Researcher: The target is the glycine cleavage system H protein from Lentisphaerota: MKRYTKEHEWVEIKGTEAYIGVTAFAAKELGDITFVEMQPEGTDLIIGDVLGTIESVKAASDVYSPISGTVAAINTDLEEEPGIINNSPEEKGWVCKLDNIDLVELDELMTKEQYDKYLKETSTPSKK

The starting nanobody, numbered sequentially along its chain, is: EVQLVESGGGLVQPGGSLRLSCAASGRTSSINVMAWFRQAPGQEREFVAGILLIYDVPLYADSVRGRFTNSRDNSKNTLYLQMNSLRAEDTAVYYCAALESGRIPRTFGASDFDYWGQGTLVTVSS

Predicted complex (target, then binder):
């Protein structure tokens, strides 16, 4: 089960760790991803800190941490194959995982249903 | 002001099974983690299994992974521990514990938990 931010990040708790990535929507908006750089292991983060940067052929975007914690690992597969984010954004395309997390912070994040509604309300500006 | 009551302990032969229950009452909506610990004579309490209640995420100590399964009945505020393939080294008093804080350490120890049950004895002996 995932929680989502308005900045198009997702978090999923597995064991005592939180896996983080960007949503399928964000991956599609960025286009072909060519480079990923995450904060190193051991970095302490609070909600909203820059977790890292994703670059595509079109743009570069910051990834913000959905929750507080310490970087436990980064996804090293993305160093050679950043396109995993395009092909499997919400599964194999995780960018880092955090430990020392605080579950209470998840209450501030959107469910999948809330996120899908948010996308519909904000991703159709041409209908104004 | 959370009360925890364990049940289901008893005597069982090696290879057998038991199911423990932990009924929680009182101010249970404030609980973020429920867990099972065990204590053998002369040993410290050790983490066995737990569940992160917001997502029902199961946690297991390496010594029980694959043999024990925890689960929760949301309608009854009850945590279960299904213990299969029991071994003599599983003999212990089993305790239910609850944690209000959402702060999740890398590994759980007894000092992390706020509320404790009285314990239920499990004896694995031929």
């Amino acid at each position: 089960m995932k929680r989502y931010t308005k900045e198009h990040e997702w978090v999923e708790i597995k064991g005592t760790e939180a896996y983080i990535g960007v949503t399928a929507f964000a991956a599609k908006e960025l286009g072909d991803i060519t480079f990923v750089e995450m904060q190193p292991e051991g970095t302490d983060l609070i909600i909203g800190d820059v977790l890292g940067t994703i670059e595509s052929v079109k743009a570069a975007s910051d990834v913000y941490s959905p929750i507080s914690g310490t970087v436990a690992a980064i996804n090293t597969d993305l160093e050679e194959e950043p396109g995993i984010i395009n092909n499997s954004p919400e599964e194999k395309g995780w960018v880092c995982k955090l430990d020392n997390i605080d579950l209470v912070e998840l209450d501030e994040l959107m469910t999948k249903e809330q996120y899908d509604k948010y996308l519909k309300e904000t991703s159709t500006p041409s209908k104004k | 002001e959370v009360q925890l009551v364990e049940s289901g302990g008893g005597l069982v032969q090696p290879g057998g099974s038991l199911r423990l229950s932990c009924a929680a009452s009182g101010r249970t909506s404030s609980i973020n983690v429920m867990a099972w610990f065990r204590q053998a004579p002369g040993q410290e309490r050790e983490f066995v299994a737990g569940i992160l209640l917001i997502y029902d995420v199961p946690l297991y100590a390496d010594s029980v992974r694959g043999r024990f399964t925890n689960s929760r009945d949301n309608s009854k505020n009850t945590l279960y521990l299904q213990m299969n393939s029991l071994r003599a080294e599983d003999t212990a008093v089993y305790y239910c514990a609850a944690l209000e804080s959402g702060r999740i350490p890398r590994t759980f120890g007894a000092s992390d938990f706020d509320y404790w049950g009285q314990g239920t004895l499990v004896t694995v002996s031929s």

Modeller: Every structure and binding verdict here comes from computation, not experimental measurement.

Researcher: The first round is G102Y in CDR3, where the glycine makes a backbone hydrogen bond with target L103. True or false: this is predicted to favor binding.

Modeller: False; it is predicted to disfavor binding, so the starting sequence remains the working design. The variant has no reliable placement on the target. An aromatic ring may be too bulky where the backbones approach so closely.

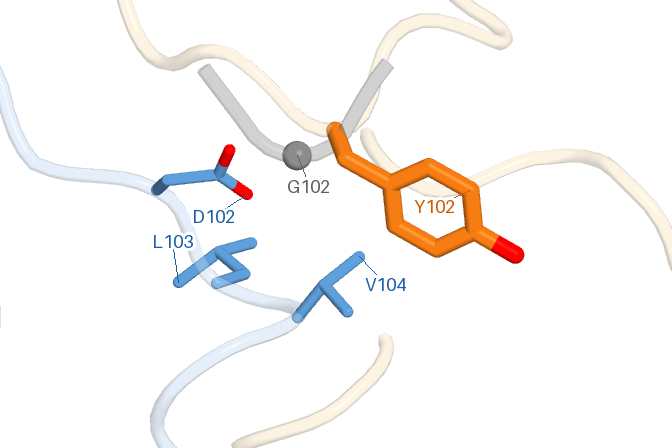
G102Y beside target D102, L103 and V104, with the old side chain gray, the new one orange and target residues blue. In every panel, a dashed line is a polar contact in that particular model; the text goes by what most predictions agree on, which may be fewer bonds.

Researcher: Y55 in CDR2 lies against target M1, R3 and L106. Would Y55L be considered affinity-maturing?

Modeller: Yes, it improves predicted affinity and enters the working design. Leucine keeps target L106 and trades M1 and R3 for I13, while binder I54 reaches target V104. A smaller aliphatic side chain probably fits this greasy patch better.

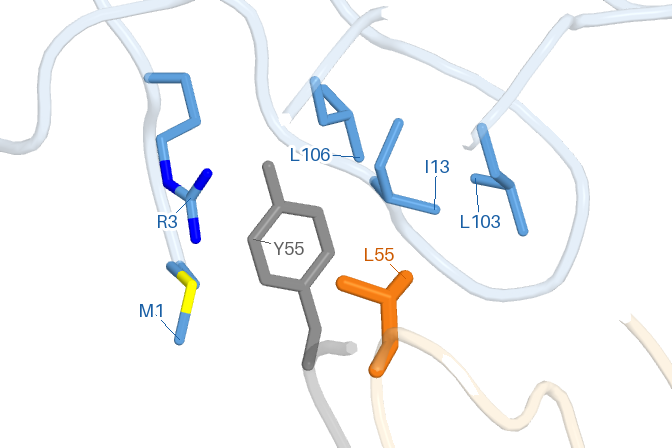
Y55L with target M1, R3, I13, L103 and L106.

Researcher: R103 in CDR3 now forms a salt bridge with target D44 and touches S68, N100, I101 and D102. I need a binder at least as good as the working design. Does R103I clear that bar?

Modeller: Yes, it is predicted to surpass it, and is kept. Isoleucine touches only target D102, while binder L55 gains target M1. Contacts alone don't explain the gain, though a stiffer, branched residue might steady the loop.

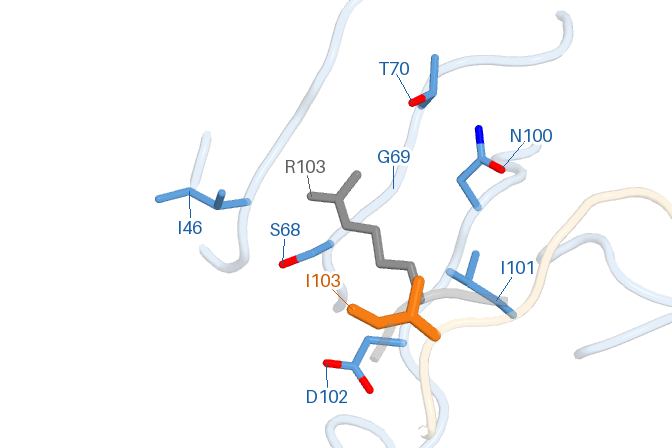
R103I with target S68, N100, I101 and D102 among the residues shown.

Researcher: N32 in CDR1 only grazes target L103 and V104. True or false: N32L should favor binding.

Modeller: False; predicted binding drops sharply, and the asparagine stays. No dependable complex emerges. Despite its hydrophobic neighbors, the polar side chain may help shape the binder's loops.

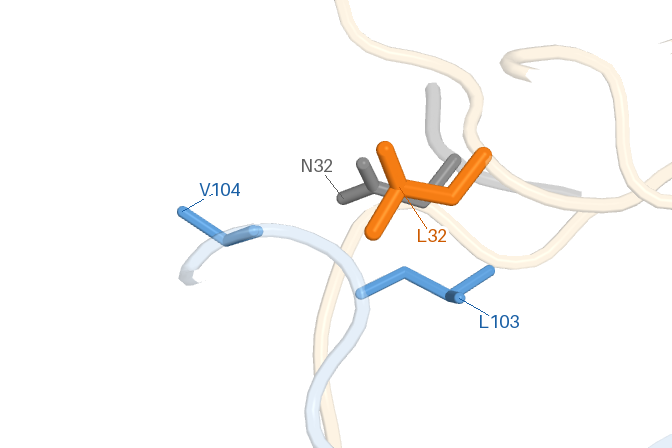
N32L near target L103 and V104.

Researcher: Next come V57Y, G102S and I104L. V57 touches target I13 and G15, and G102 bonds to the backbone of target L103. I104 rests on target T16, I101 and L103, with a backbone hydrogen bond to I101. Does this set mature affinity?

Modeller: Yes, by a large predicted margin, and all three carry forward. Y57 meets target M1 and I13. S102 keeps the backbone bond and adds a hydrogen bond to target D102, while L104 preserves the isoleucine's contacts. Serine plausibly adds a polar partner without crowding, but this round cannot apportion credit.

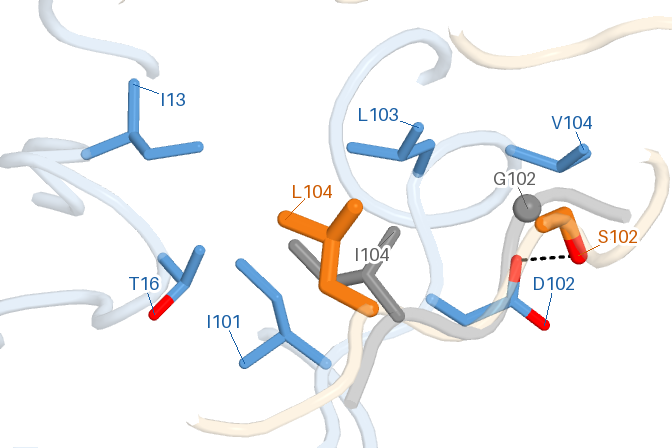
I104L and G102S with target I13, T16 and I101 through V104.

Researcher: In CDR3, T107 has no consistent target contact and F108 leans on target T16. Does T107K with F108L at least match the working design?

Modeller: Yes, the pair is predicted to beat it, and both are adopted. K107 makes no lasting contact, L108 still meets target T16, and binder Y57 gains a hydrogen bond to the backbone of target G15. The benefit may be indirect, and could come from either substitution.

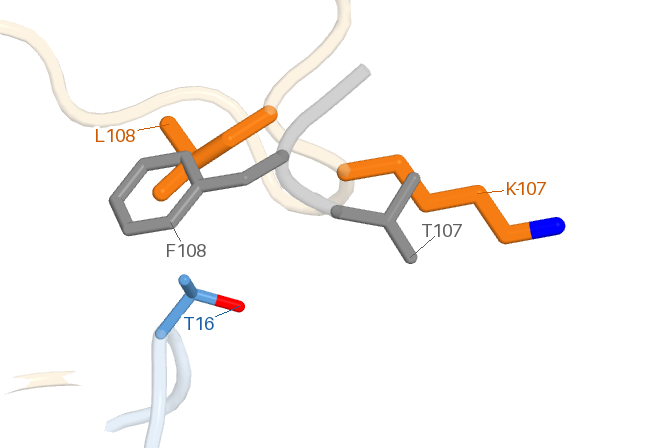
F108L and T107K with target T16.

Researcher: P58 in CDR2 has no regular partner on the target. True or false: P58T would favor binding in the model.

Modeller: False; it would disfavor it, so proline stays. Threonine finds no partner either, but binder Y57 loses a hydrogen bond to the backbone of target I13, and binder L55 leaves target D107. Proline's rigidity probably positions these neighbors.

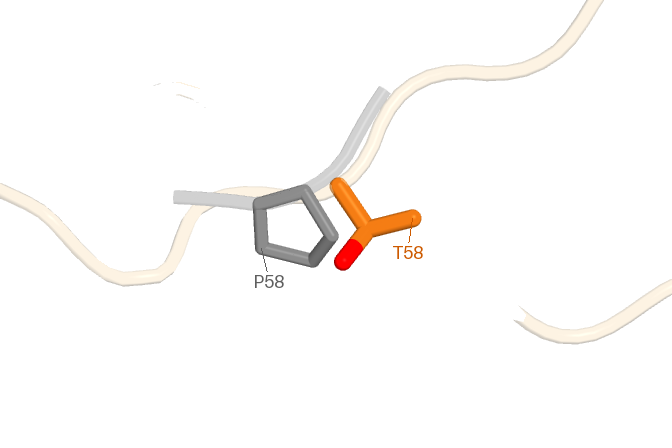
P58T, with no target residue close enough to be drawn.

Researcher: N32 brushes target L103 and V104, and L52 in CDR2 sits against target L103. Would N32I with L52V be affinity-maturing?

Modeller: No, predicted affinity erodes badly, and neither is kept. I32 now presses on target L103, while the shorter V52 hardly reaches it. Binder I54 and L55 both lose target D107, suggesting that CDR2 shifts.

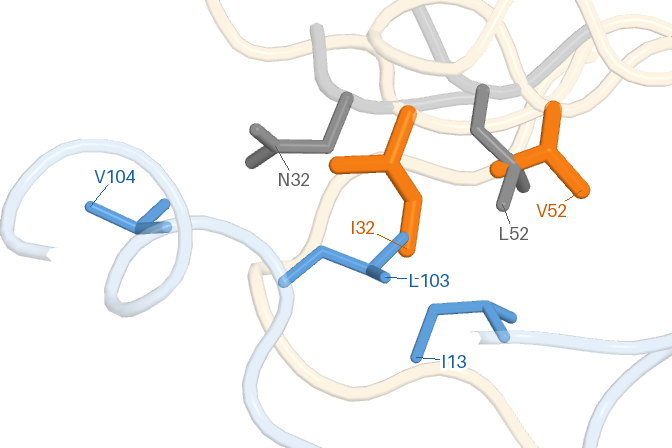
N32I and L52V with target I13, L103 and V104.

Researcher: What about N32I alone, replacing that same light touch? Does it reach the working design's level?

Modeller: No, it is predicted to fall far short and is dropped. Isoleucine again contacts target L103, but binder Y57 loses its bond to target I13. This substitution suffices for a large loss. As with leucine, a hydrophobic residue here seems to disturb the surrounding loops.

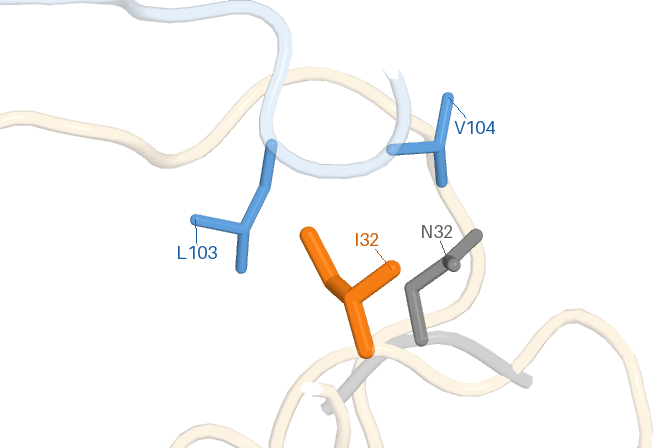
N32I near target L103 and V104.

Researcher: Now N32I, L52V and P58T come together, replacing a glancing contact, a contact with target L103 and a proline with no partner. True or false: the combination should favor binding.

Modeller: False; modelled binding is much weaker, and the working design stands. I32 meets target L103, V52 scarcely does, and T58 stays unengaged. Binder L55 loses target M1 and D107. The substitutions apparently don't compensate for each other.

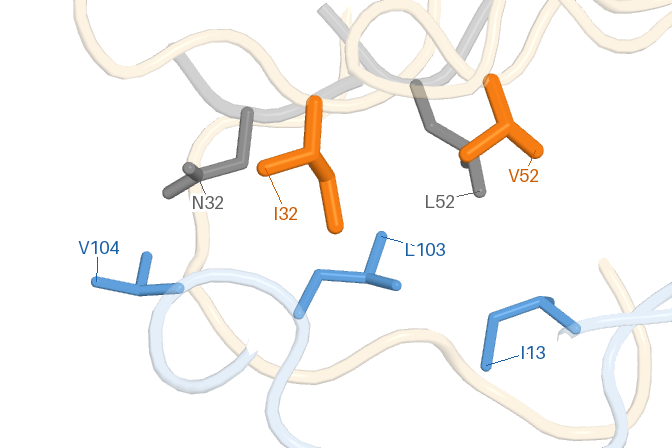
L52V and N32I with target I13, L103 and V104.

Researcher: Binder I54 contacts target L103, V104 and D107, binder L59 covers target G15, and binder P105 skims target T16 and N100. Would I54R, L59S and P105L mature affinity?

Modeller: No, they severely erode predicted affinity and are discarded. The complex is too uncertain to read contacts from. Losing two hydrophobic side chains and a loop-stiffening proline could all contribute.

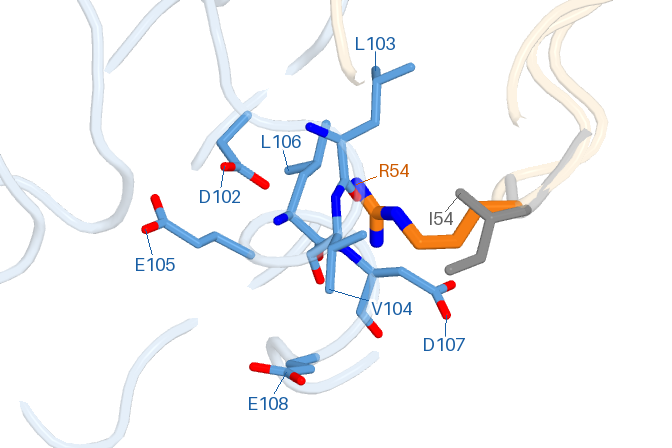
I54R, with the variant laid onto the earlier design's pose, beside target D102 through E108.

Researcher: Binder Y57 rests on target I13 and hydrogen-bonds to the backbones of I13 and G15. Is the reversion Y57V at least as good as the working design?

Modeller: No, it falls far short in the prediction, so tyrosine stays. Valine still touches target I13 but has no hydroxyl, and both bonds vanish. Binder L52 and L55 also lose contacts. This isolates tyrosine's value in the present design, probably as an anchor for CDR2.

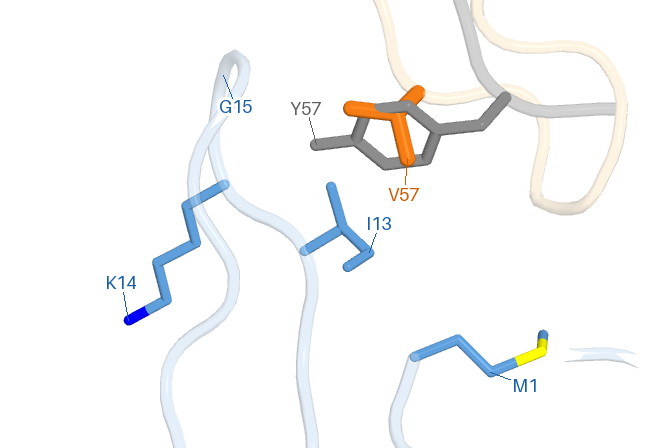
Y57V with target M1, I13, K14 and G15.

Researcher: Binder I54 lies on target L103, V104 and D107, and binder L55 on target M1, L106 and D107. True or false: I54R with L55H should favor binding.

Modeller: False; the pair is predicted to disfavor it and isn't retained. R54 forms a salt bridge with target D107 and H55 hydrogen-bonds to it, but binder R106 loses its salt bridge with target D99. The new polar bonds may not repay the cost of taking these side chains out of water.

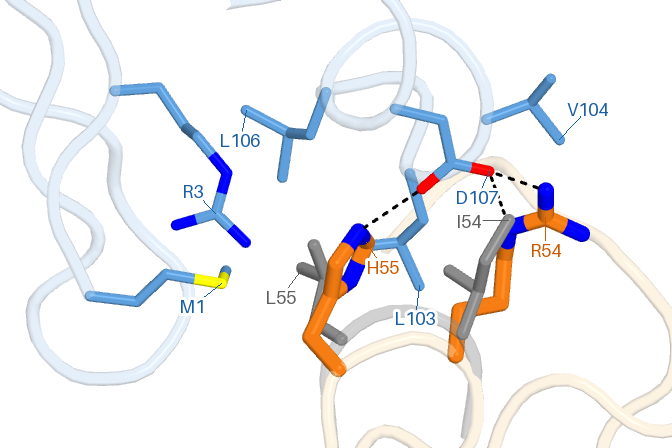
L55H and I54R with target M1, R3, L103, V104, L106 and D107.

Researcher: Take those same two contact residues, plus binder L104, which nestles against target T16, I101 and L103. Are I54H, L55H and L104W affinity-maturing?

Modeller: No, predicted affinity falls steeply, and none carries forward. No trustworthy binding arrangement appears. Histidines may suit the hydrophobic patch poorly, and tryptophan may crowd the backbone bond to target I101, but their effects aren't separated.

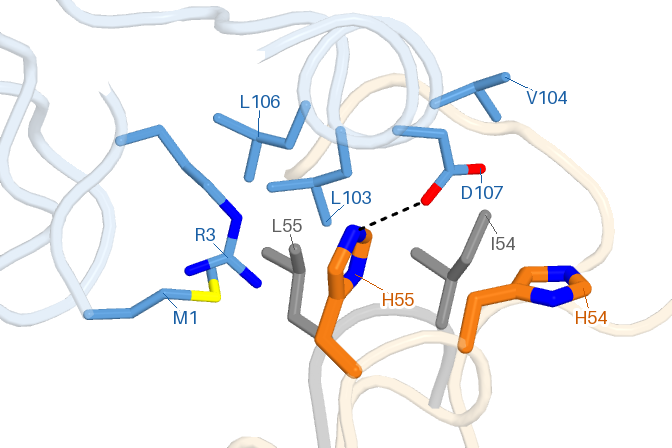
L55H and I54H with target M1, R3, L103, V104, L106 and D107.

Researcher: Binder L52 touches target L103, Y57 bonds to target I13 and G15, and L104 pairs with target I101. Does a variant with L52P, Y57R and L104M meet the bar?

Modeller: No, it is expected to bind far worse and is set aside. Its position on the target is unresolved. Proline could distort CDR2, and arginine may not replace the tyrosine's bonds. Methionine can't be judged alone.

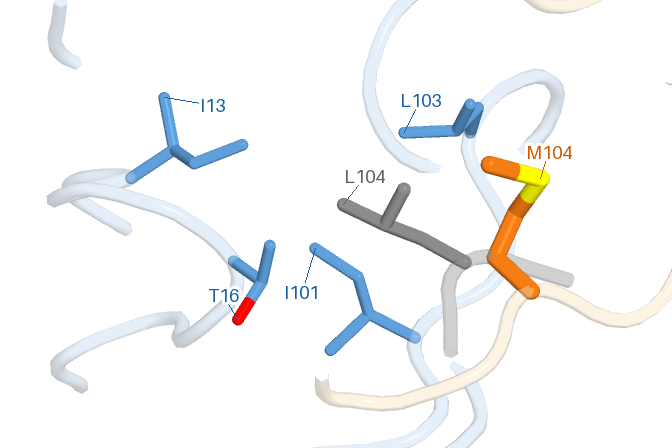
L104M, with the variant laid onto the earlier design's pose, near target I13, T16, I101 and L103.

Researcher: Binder L55 contacts target M1, L106 and D107. Binder S102 bonds to target D102 and L103 and touches V104. True or false: L55N with S102F would favor predicted binding.

Modeller: False; they strongly disfavor it, leaving the working design unchanged. N55 swaps its packing for a hydrogen bond to the backbone of target I13. F102 keeps the backbone bond but loses the one to target D102. Binder L52 and I54 both leave target L103, possibly displaced by the ring.

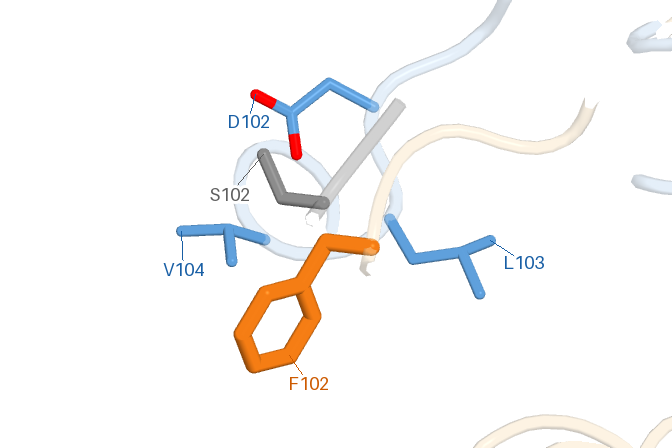
S102F with target D102, L103 and V104.

Researcher: Binder N32 grazes target L103 and V104, S102 holds those two hydrogen bonds, and I103 rests on target N100 and D102. Would N32I, S102G and I103K mature affinity?

Modeller: No, the predicted loss is large, and none is adopted. I32 and G102 make only faint contact, and K103 keeps just target N100. Losing the serine's bonds probably hurts, but N32I alone already causes a large drop.

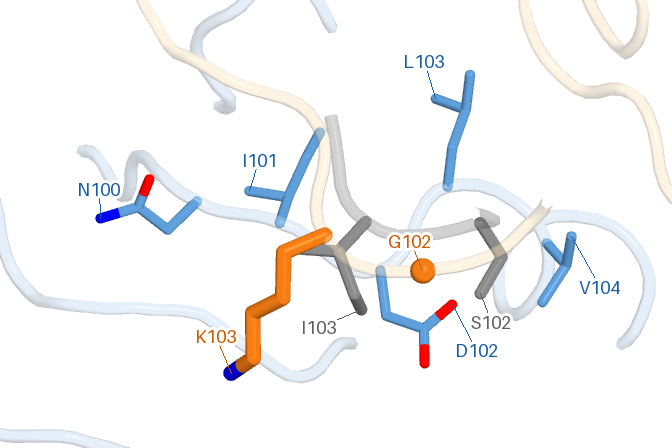
I103K and S102G with target N100 through V104.

Researcher: Which design is best overall?

Modeller: The one from round six, with Y55L, V57Y, G102S, R103I, I104L, T107K and F108L. It has a confidently modelled interface and far better predicted binding than the start: EVQLVESGGGLVQPGGSLRLSCAASGRTSSINVMAWFRQAPGQEREFVAGILLILDYPLYADSVRGRFTNSRDNSKNTLYLQMNSLRAEDTAVYYCAALESSILPRKLGASDFDYWGQGTLVTVSS

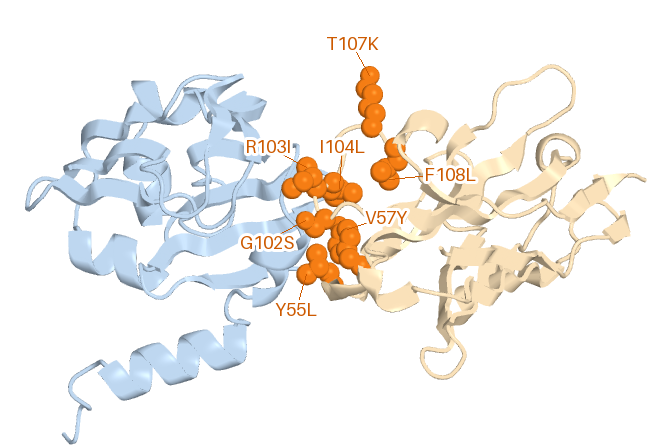
The final complex, target pale blue and binder pale orange, with side chains that differ from the start as orange spheres.

Researcher: What does this target want from a binder?

Modeller: The predictions favor aliphatic side chains at binder 52, 54 and 55, covering target M1, L103, V104 and L106. They favor tyrosine at 57, bonding to the backbones of target I13 and G15, with P58 beside it.

In CDR3, the favored design has a small polar serine at 102 and leucine at 104, pairing with the backbones of target L103 and I101. Isoleucine is preferred to arginine at 103, R106 forms salt bridges with target E17 and D99, and L108 covers target T16.

The predictions argue against replacing binder N32 with leucine or isoleucine, and against aromatic bulk at 102. Variants with polar residues at 54 or 55 also fare worse, even when they add hydrogen bonds or a salt bridge.